Engineer: The starting design is an antibody Fv: VH: EVQLVQSGAEVKKPGSSVKVSCKASGGTISNSEISWVRQAPGQGLEWMGGITPILARINYAQKFQGRVTITADESTSTAYMELSSLRSEDTAVYYCARQLTWGNNEVSWGQGTLVTVSS VL: NFMLTQPHSVSESPGKTVTISCTRSSGRIKFFSVYWYQQRPGSAPTTVIYRGQNRPSGVPDRFSGSIDSSSNSASLTISGLKTEDEADYYCQSSTFSGSYQVFGGGTKLTVL

Its target is the ribosome-associated translation inhibitor RaiA, from candidate phyla bacteria: MQINLKTTNIQITPQTRDYAERKVNSLEKFILGMDESVQAWVELEKTTNHHQKGDIYRAEIQIRIPHYNRGARAEATHESLNEAIDDAHDEMKIELEKIKDKKISLARRGARLFKKFIPFLK

Co-folded model of the target and the binder:
Amino acid sequence: MQINLKTTNIQITPQTRDYAERKVNSLEKFILGMDESVQAWVELEKTTNHHQKGDIYRAEIQIRIPHYNRGARAEATHESLNEAIDDAHDEMKIELEKIKDKKISLARRGARLFKKFIPFLK
Amino acid sequence: EVQLVQSGAEVKKPGSSVKVSCKASGGTISNSEISWVRQAPGQGLEWMGGITPILARINYAQKFQGRVTITADESTSTAYMELSSLRSEDTAVYYCARQLTWGNNEVSWGQGTLVTVSS
Amino acid sequence: NFMLTQPHSVSESPGKTVTISCTRSSGRIKFFSVYWYQQRPGSAPTTVIYRGQNRPSGVPDRFSGSIDSSSNSASLTISGLKTEDEADYYCQSSTFSGSYQVFGGGTKLTVL
């Protein structure tokens, strides 16, 4: 999966970048017909406030799937950047599974119609 | 800088429908979330729903599910909100708001569209 | 399904500081994006804080957002109050997916 990653108000280590990219790449298995056209857009942000009540991190994942003619978006916020990444990943999995289930349902309807129009194969 | 320009004020009868447009000038809506928010006279802001065209993602507030339809035409950079079965309590100013899904995440608001529902 | 509760009104003198609270009824507010909007009489809203503490270009740094986990609230703080800050202020938050979004009831700020 092609991954475009940006950071906002934070400097991340190569280890954190690798972690985010591995988590995003693990989502490929929830995409039917996975190919090189599928792209992910990831934002990692520190959202600290003026009162410094502790650092809060946001992770956002977009996945654009041209052969679906659609995509999915999820975000999460946490006190730990890696946990924000995990939570955004888990939410994206849910969104991708919804899309995948809809694609399977449409294919099943098409297959039933096809069987109906080929009675001589009985 | 993107400006959102909405269609003009409308007066409608109960039971009819209204379709409000929101055109982005100086940019595209493809990589944007367009939200629709209304404000009845003397009242607060109420979220109605939103669309993210490049993701083909549409969400509606439960209160408006079944009466509201949100669409977008990416070729004209215009989003639409249609509200059906209008009642007098639907009299409000209807706003669109835009946020980029990537890049500069600033939120812009349209000027508002007054819809008056009267018999 | 959640609510955001704001005080109905606040007032303060020019040059002073006000804080407007926004309390979330369920879910820990620090884990959700919070937006703040300003609406002057007869005008469309404008955004003063987006996604926690970010200010749009042109919004002065005397506007700031914060989170208080003990009260499960977000706050908008406006320092160095000016008469032009007199407006209604709304907070907004959502579910993680953004599938359900809620505005607070709004706070009328009077600058005396």

How does the antibody sit?

Analyst: All structures and binding effects here are computed, and none is measured. Numbering runs sequentially along each chain. In CDR-H2, heavy I54, L55 and A56 lie against target R64 and R70 to A72, while heavy W102 in CDR-H3 covers target L5, K6, W41 and V42. CDR-L1 meets the target around E75 to E79, and CDR-L2 reaches target E43, E45 and the loop beyond.

Engineer: How would light F31G change engagement with the target?

Analyst: Predicted engagement is about unchanged, so the start remains the incumbent. The phenylalanine rests against target T77 and H78, whereas glycine hydrogen-bonds to T77 through its backbone. Those bonds may offset the missing ring.

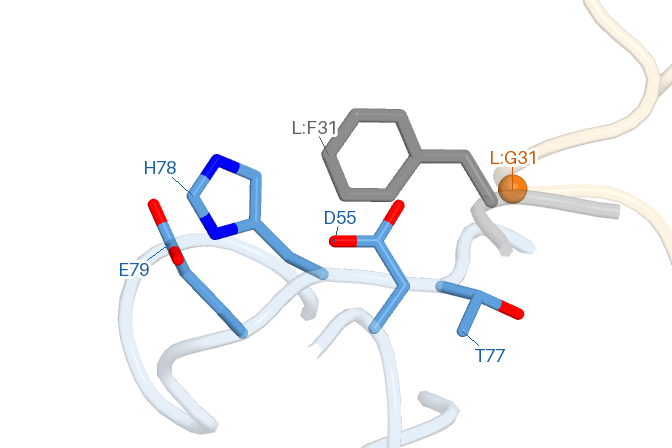
Light F31G near target T77 and H78, with the old side chain gray, the new orange and target residues blue. Dashes in these pictures mark polar contacts in a single prediction; some don't hold up in repeat predictions, and the text doesn't count them.

Engineer: Judge heavy L55D: does binding drop?

Analyst: Yes, predicted binding drops. Leucine contacts target G71 and A72 and pairs backbones with G71. The variant's placement is uncertain, so a penalty for putting charge against this strand is only an inference.

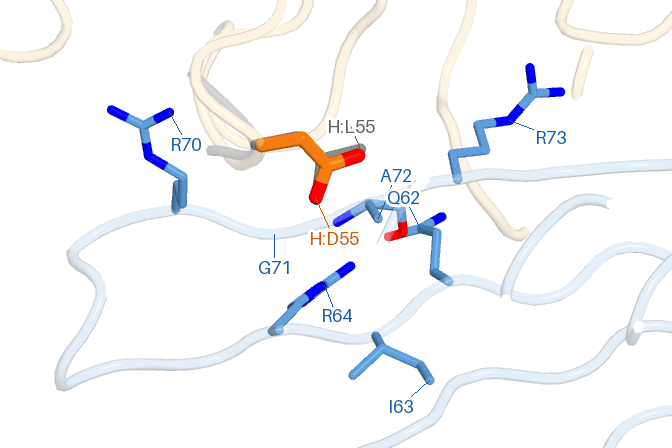
Heavy L55D laid onto the earlier pose, near target G71 and A72.

Engineer: Evaluate the effect of heavy A56R/N105R on affinity.

Analyst: Predicted affinity increases, and this becomes the incumbent. Heavy R56 keeps alanine's contact with target R70 and adds a hydrogen bond to N69. Heavy N105 only grazes target K6 and E43, but arginine forms salt bridges with E43 and E60, despite nearby target R58 and R73. Reaching those acids plausibly helps, though neither substitution is tested alone.

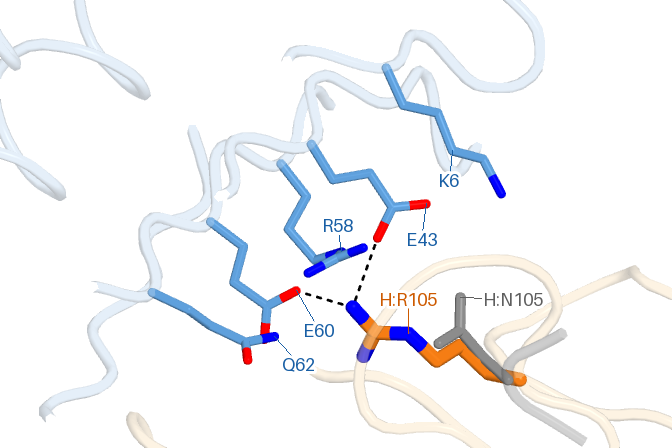
Heavy N105R among target E43, R58 and E60.

Engineer: How would light F31E change engagement?

Analyst: It greatly strengthens modelled engagement and is carried forward. The ring's contacts with target T77 and H78 go, while a hydrogen bond to T77 stays and a backbone pairing joins it. Light F32 also bonds to target T77, and light F96 to the backbone of target E75. The loops seem to fit the strand better, but the contacts don't explain why glutamate does this, especially near the like charge of target D87.

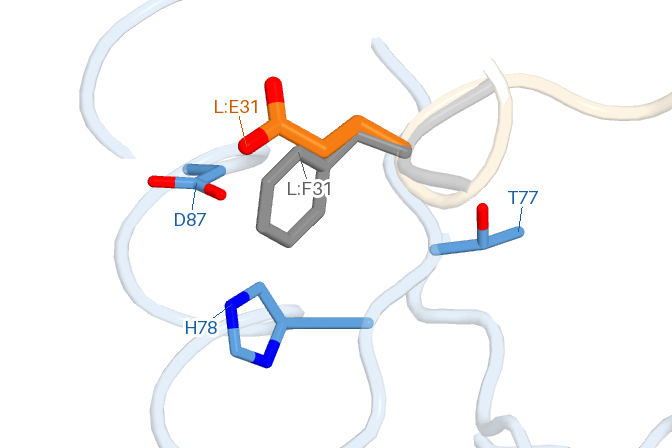
Light F31E near target T77, H78 and D87, with the old binder laid onto the new pose.

Engineer: Does binding drop with heavy I54R/L55F plus light S33G?

Analyst: Yes, predicted binding drops sharply, and the pose shifts. Heavy R54 puts positive charge beside target R64, where isoleucine lies in the incumbent. Heavy F55 touches more of the target but loses the backbone bond to target G71, and light G33 loses serine's bond to target E75. Any of these could contribute.

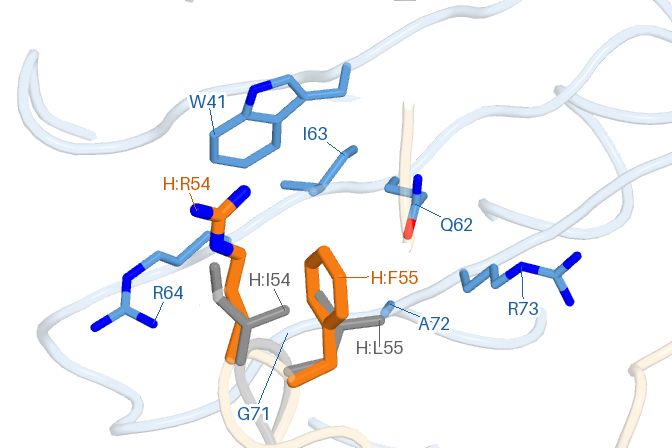
Heavy I54R/L55F near target W41, R64 and G71.

Engineer: What does light E31G do to affinity?

Analyst: Computed affinity decreases greatly. The pose shifts, glycine retains neither bond to target T77, and light K30 loses its salt bridge to target E79. Glycine roughly matches phenylalanine in the first round, so both comparisons suggest a benefit from glutamate beyond removing the ring.

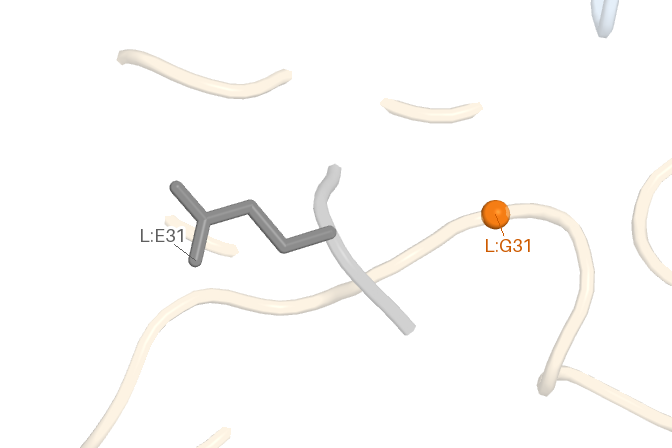
Light E31G, with the old binder laid onto the new pose.

Engineer: How would heavy W102Y change engagement?

Analyst: It weakens predicted engagement. Tyrosine still touches target K6 and W41 and gains a hydrogen bond to the K6 backbone, but loses V42. A polar hydroxyl may suit this patch less well than nonpolar surface.

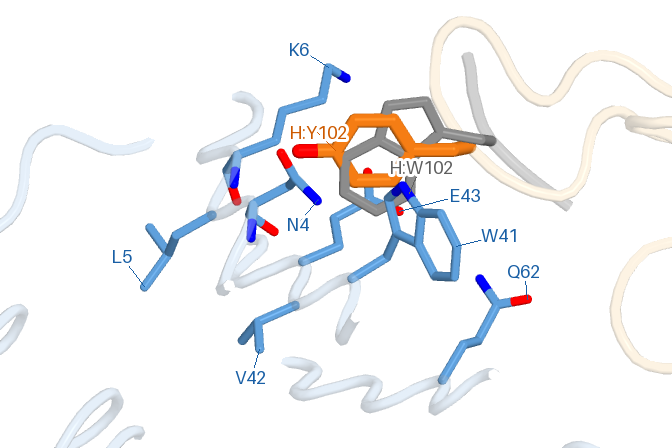
Heavy W102Y beside target K6, W41 and V42.

Engineer: Judge heavy R56A with light K30I/S33T: does binding drop?

Analyst: No, predicted binding climbs, and all three enter the incumbent. Heavy A56 touches target N69 and R70, as arginine does. Light I30 trades lysine's salt bridge with target E79 for contact with target I56, while light R28 takes over that bridge. Light T33 keeps serine's hydrogen bond to target E75 and also nestles against target R58 and E75. The branched side chains may fit more snugly, but their individual effects are unresolved.

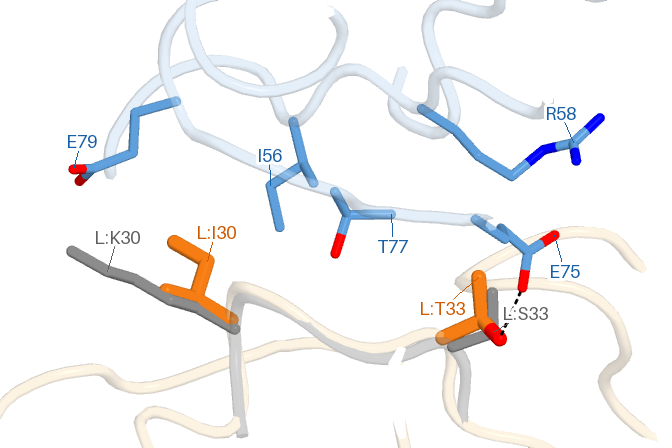
Light K30I/S33T near target I56, R58, E75 and E79.

Engineer: Evaluate the effect of light R51H on affinity.

Analyst: There is no discernible effect on predicted affinity, so the incumbent stays. Both side chains lean on target R58. Histidine gives up a salt bridge to target E45 but also removes a positive charge beside R58, and the two may cancel.

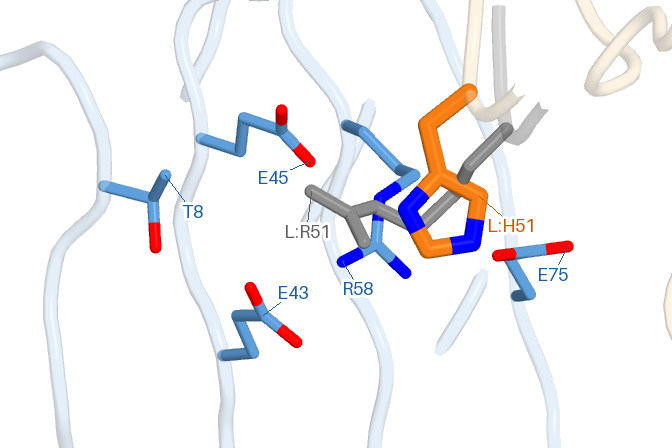
Light R51H near target E45 and R58.

Engineer: How would heavy P53V with light F32L change engagement?

Analyst: It greatly weakens modelled engagement. Neither residue at heavy 53 holds a lasting target contact, and light L32 keeps the backbone bond to target T77. Next door, however, light E31 loses its backbone pairing with T77. The proline or phenylalanine may support loop shape, since their direct contacts don't explain the loss.

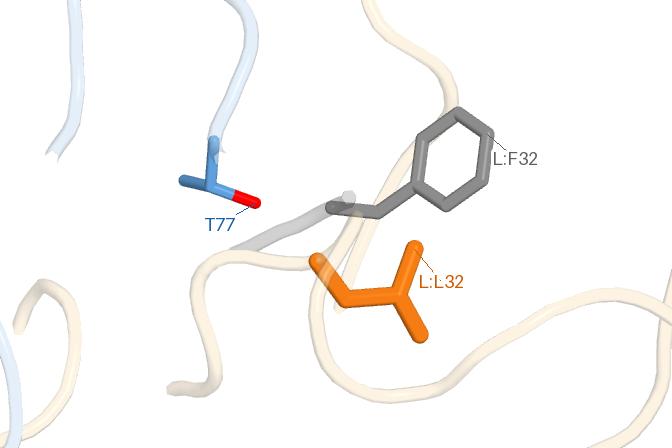
Light F32L beside target T77.

Engineer: Does binding drop with heavy A56I plus light F32N/N54R?

Analyst: Yes, it is predicted to drop. Heavy I56 keeps target N69 but loses R70, and heavy I54 leaves target R64. Light N32 retains the backbone bond to target T77, while light R54 turns a hydrogen bond with target E45 into a salt bridge. The loss cannot be assigned to one substitution.

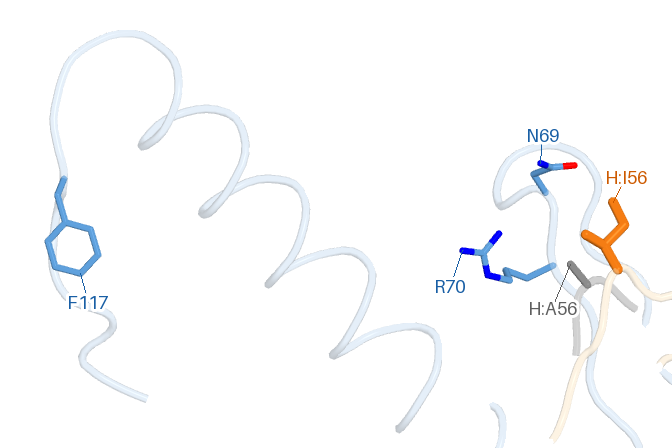
Heavy A56I near target N69 and R70.

Engineer: What is the effect of heavy I54D/R57W on affinity?

Analyst: Expected affinity decreases steeply. Heavy D54 replaces nonpolar contact with a salt bridge to target R64. Heavy R57 only brushes target R73, and tryptophan finds no stable partner. The pose shifts and heavy R105 loses its bridge to target E43, so the wider disturbance may outweigh the new charge pair.

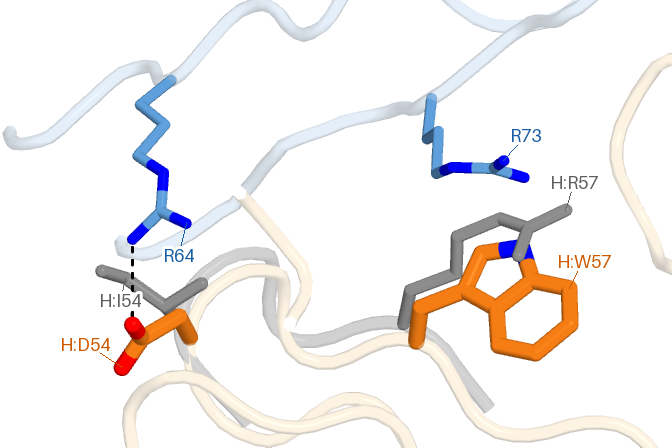
Heavy I54D/R57W near target R64 and R73.

Engineer: How would heavy T101I with light R28F change engagement?

Analyst: Predicted engagement is far weaker. Heavy I101 keeps threonine's backbone bond to target Q62, while light F28 loses the salt bridge to target E79 with nothing in its place. That loss is a possible cause, but so is the bulkier residue in CDR-H3.

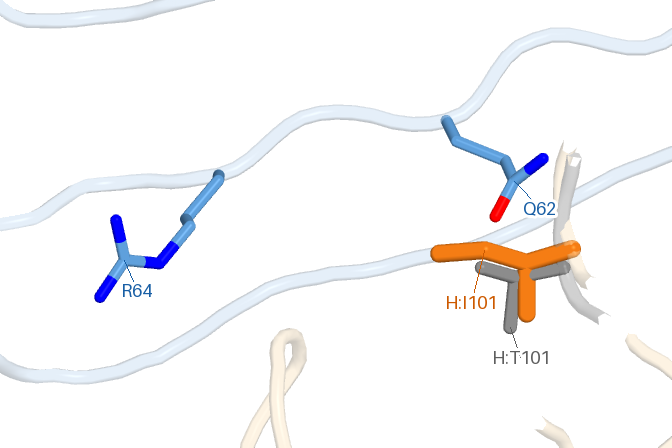
Heavy T101I near target Q62 and R64.

Engineer: Judge heavy W102L: does binding drop?

Analyst: No, predicted binding holds about steady, and the incumbent stays. Tryptophan spans target K6, W41, V42 and E43, while leucine touches W41 and Q62. Alongside the tyrosine round, on an earlier incumbent, this suggests that nonpolar character matters more here than an aromatic ring.

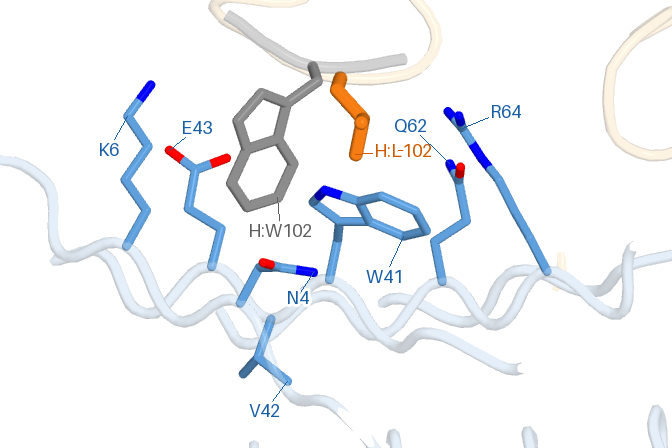
Heavy W102L near target K6, W41 and Q62.

Engineer: Which design ranks highest overall?

Analyst: The one carrying heavy N105R and light K30I/F31E/S33T: VH: EVQLVQSGAEVKKPGSSVKVSCKASGGTISNSEISWVRQAPGQGLEWMGGITPILARINYAQKFQGRVTITADESTSTAYMELSSLRSEDTAVYYCARQLTWGNREVSWGQGTLVTVSS VL: NFMLTQPHSVSESPGKTVTISCTRSSGRIIEFTVYWYQQRPGSAPTTVIYRGQNRPSGVPDRFSGSIDSSSNSASLTISGLKTEDEADYYCQSSTFSGSYQVFGGGTKLTVL

Its predicted binding is far better than the start's, and its interface is modelled with confidence.

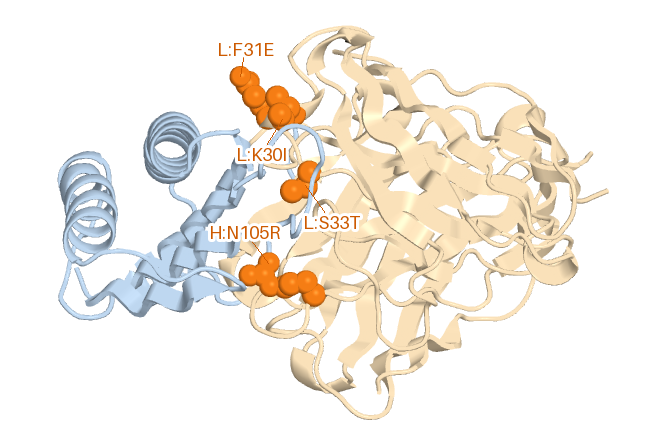
The final complex, with the target pale blue, the binder pale orange and side chains differing from the start as orange spheres.

Engineer: What does this target want from a binder?

Analyst: The predictions favor light-chain backbone bonds to target E75 and T77, with glutamate at light 31 the clearest single preference. They also favor arginine at heavy 105 facing target E43 and E60, isoleucine at light 30 and threonine at light 33, though that evidence comes from combined substitutions. Heavy 102 does best with tryptophan or leucine against target W41, and heavy 55 with leucine beside target G71. Light 51 accepts arginine or histidine.

They disfavor aspartate at heavy 55, tyrosine at heavy 102 and glycine in place of light E31. Less certainly, they favor keeping heavy P53, I54 and T101 and light R28 and F32. An added salt bridge or hydrogen bond is not enough by itself to improve predicted binding, so the surrounding fit needs preserving too.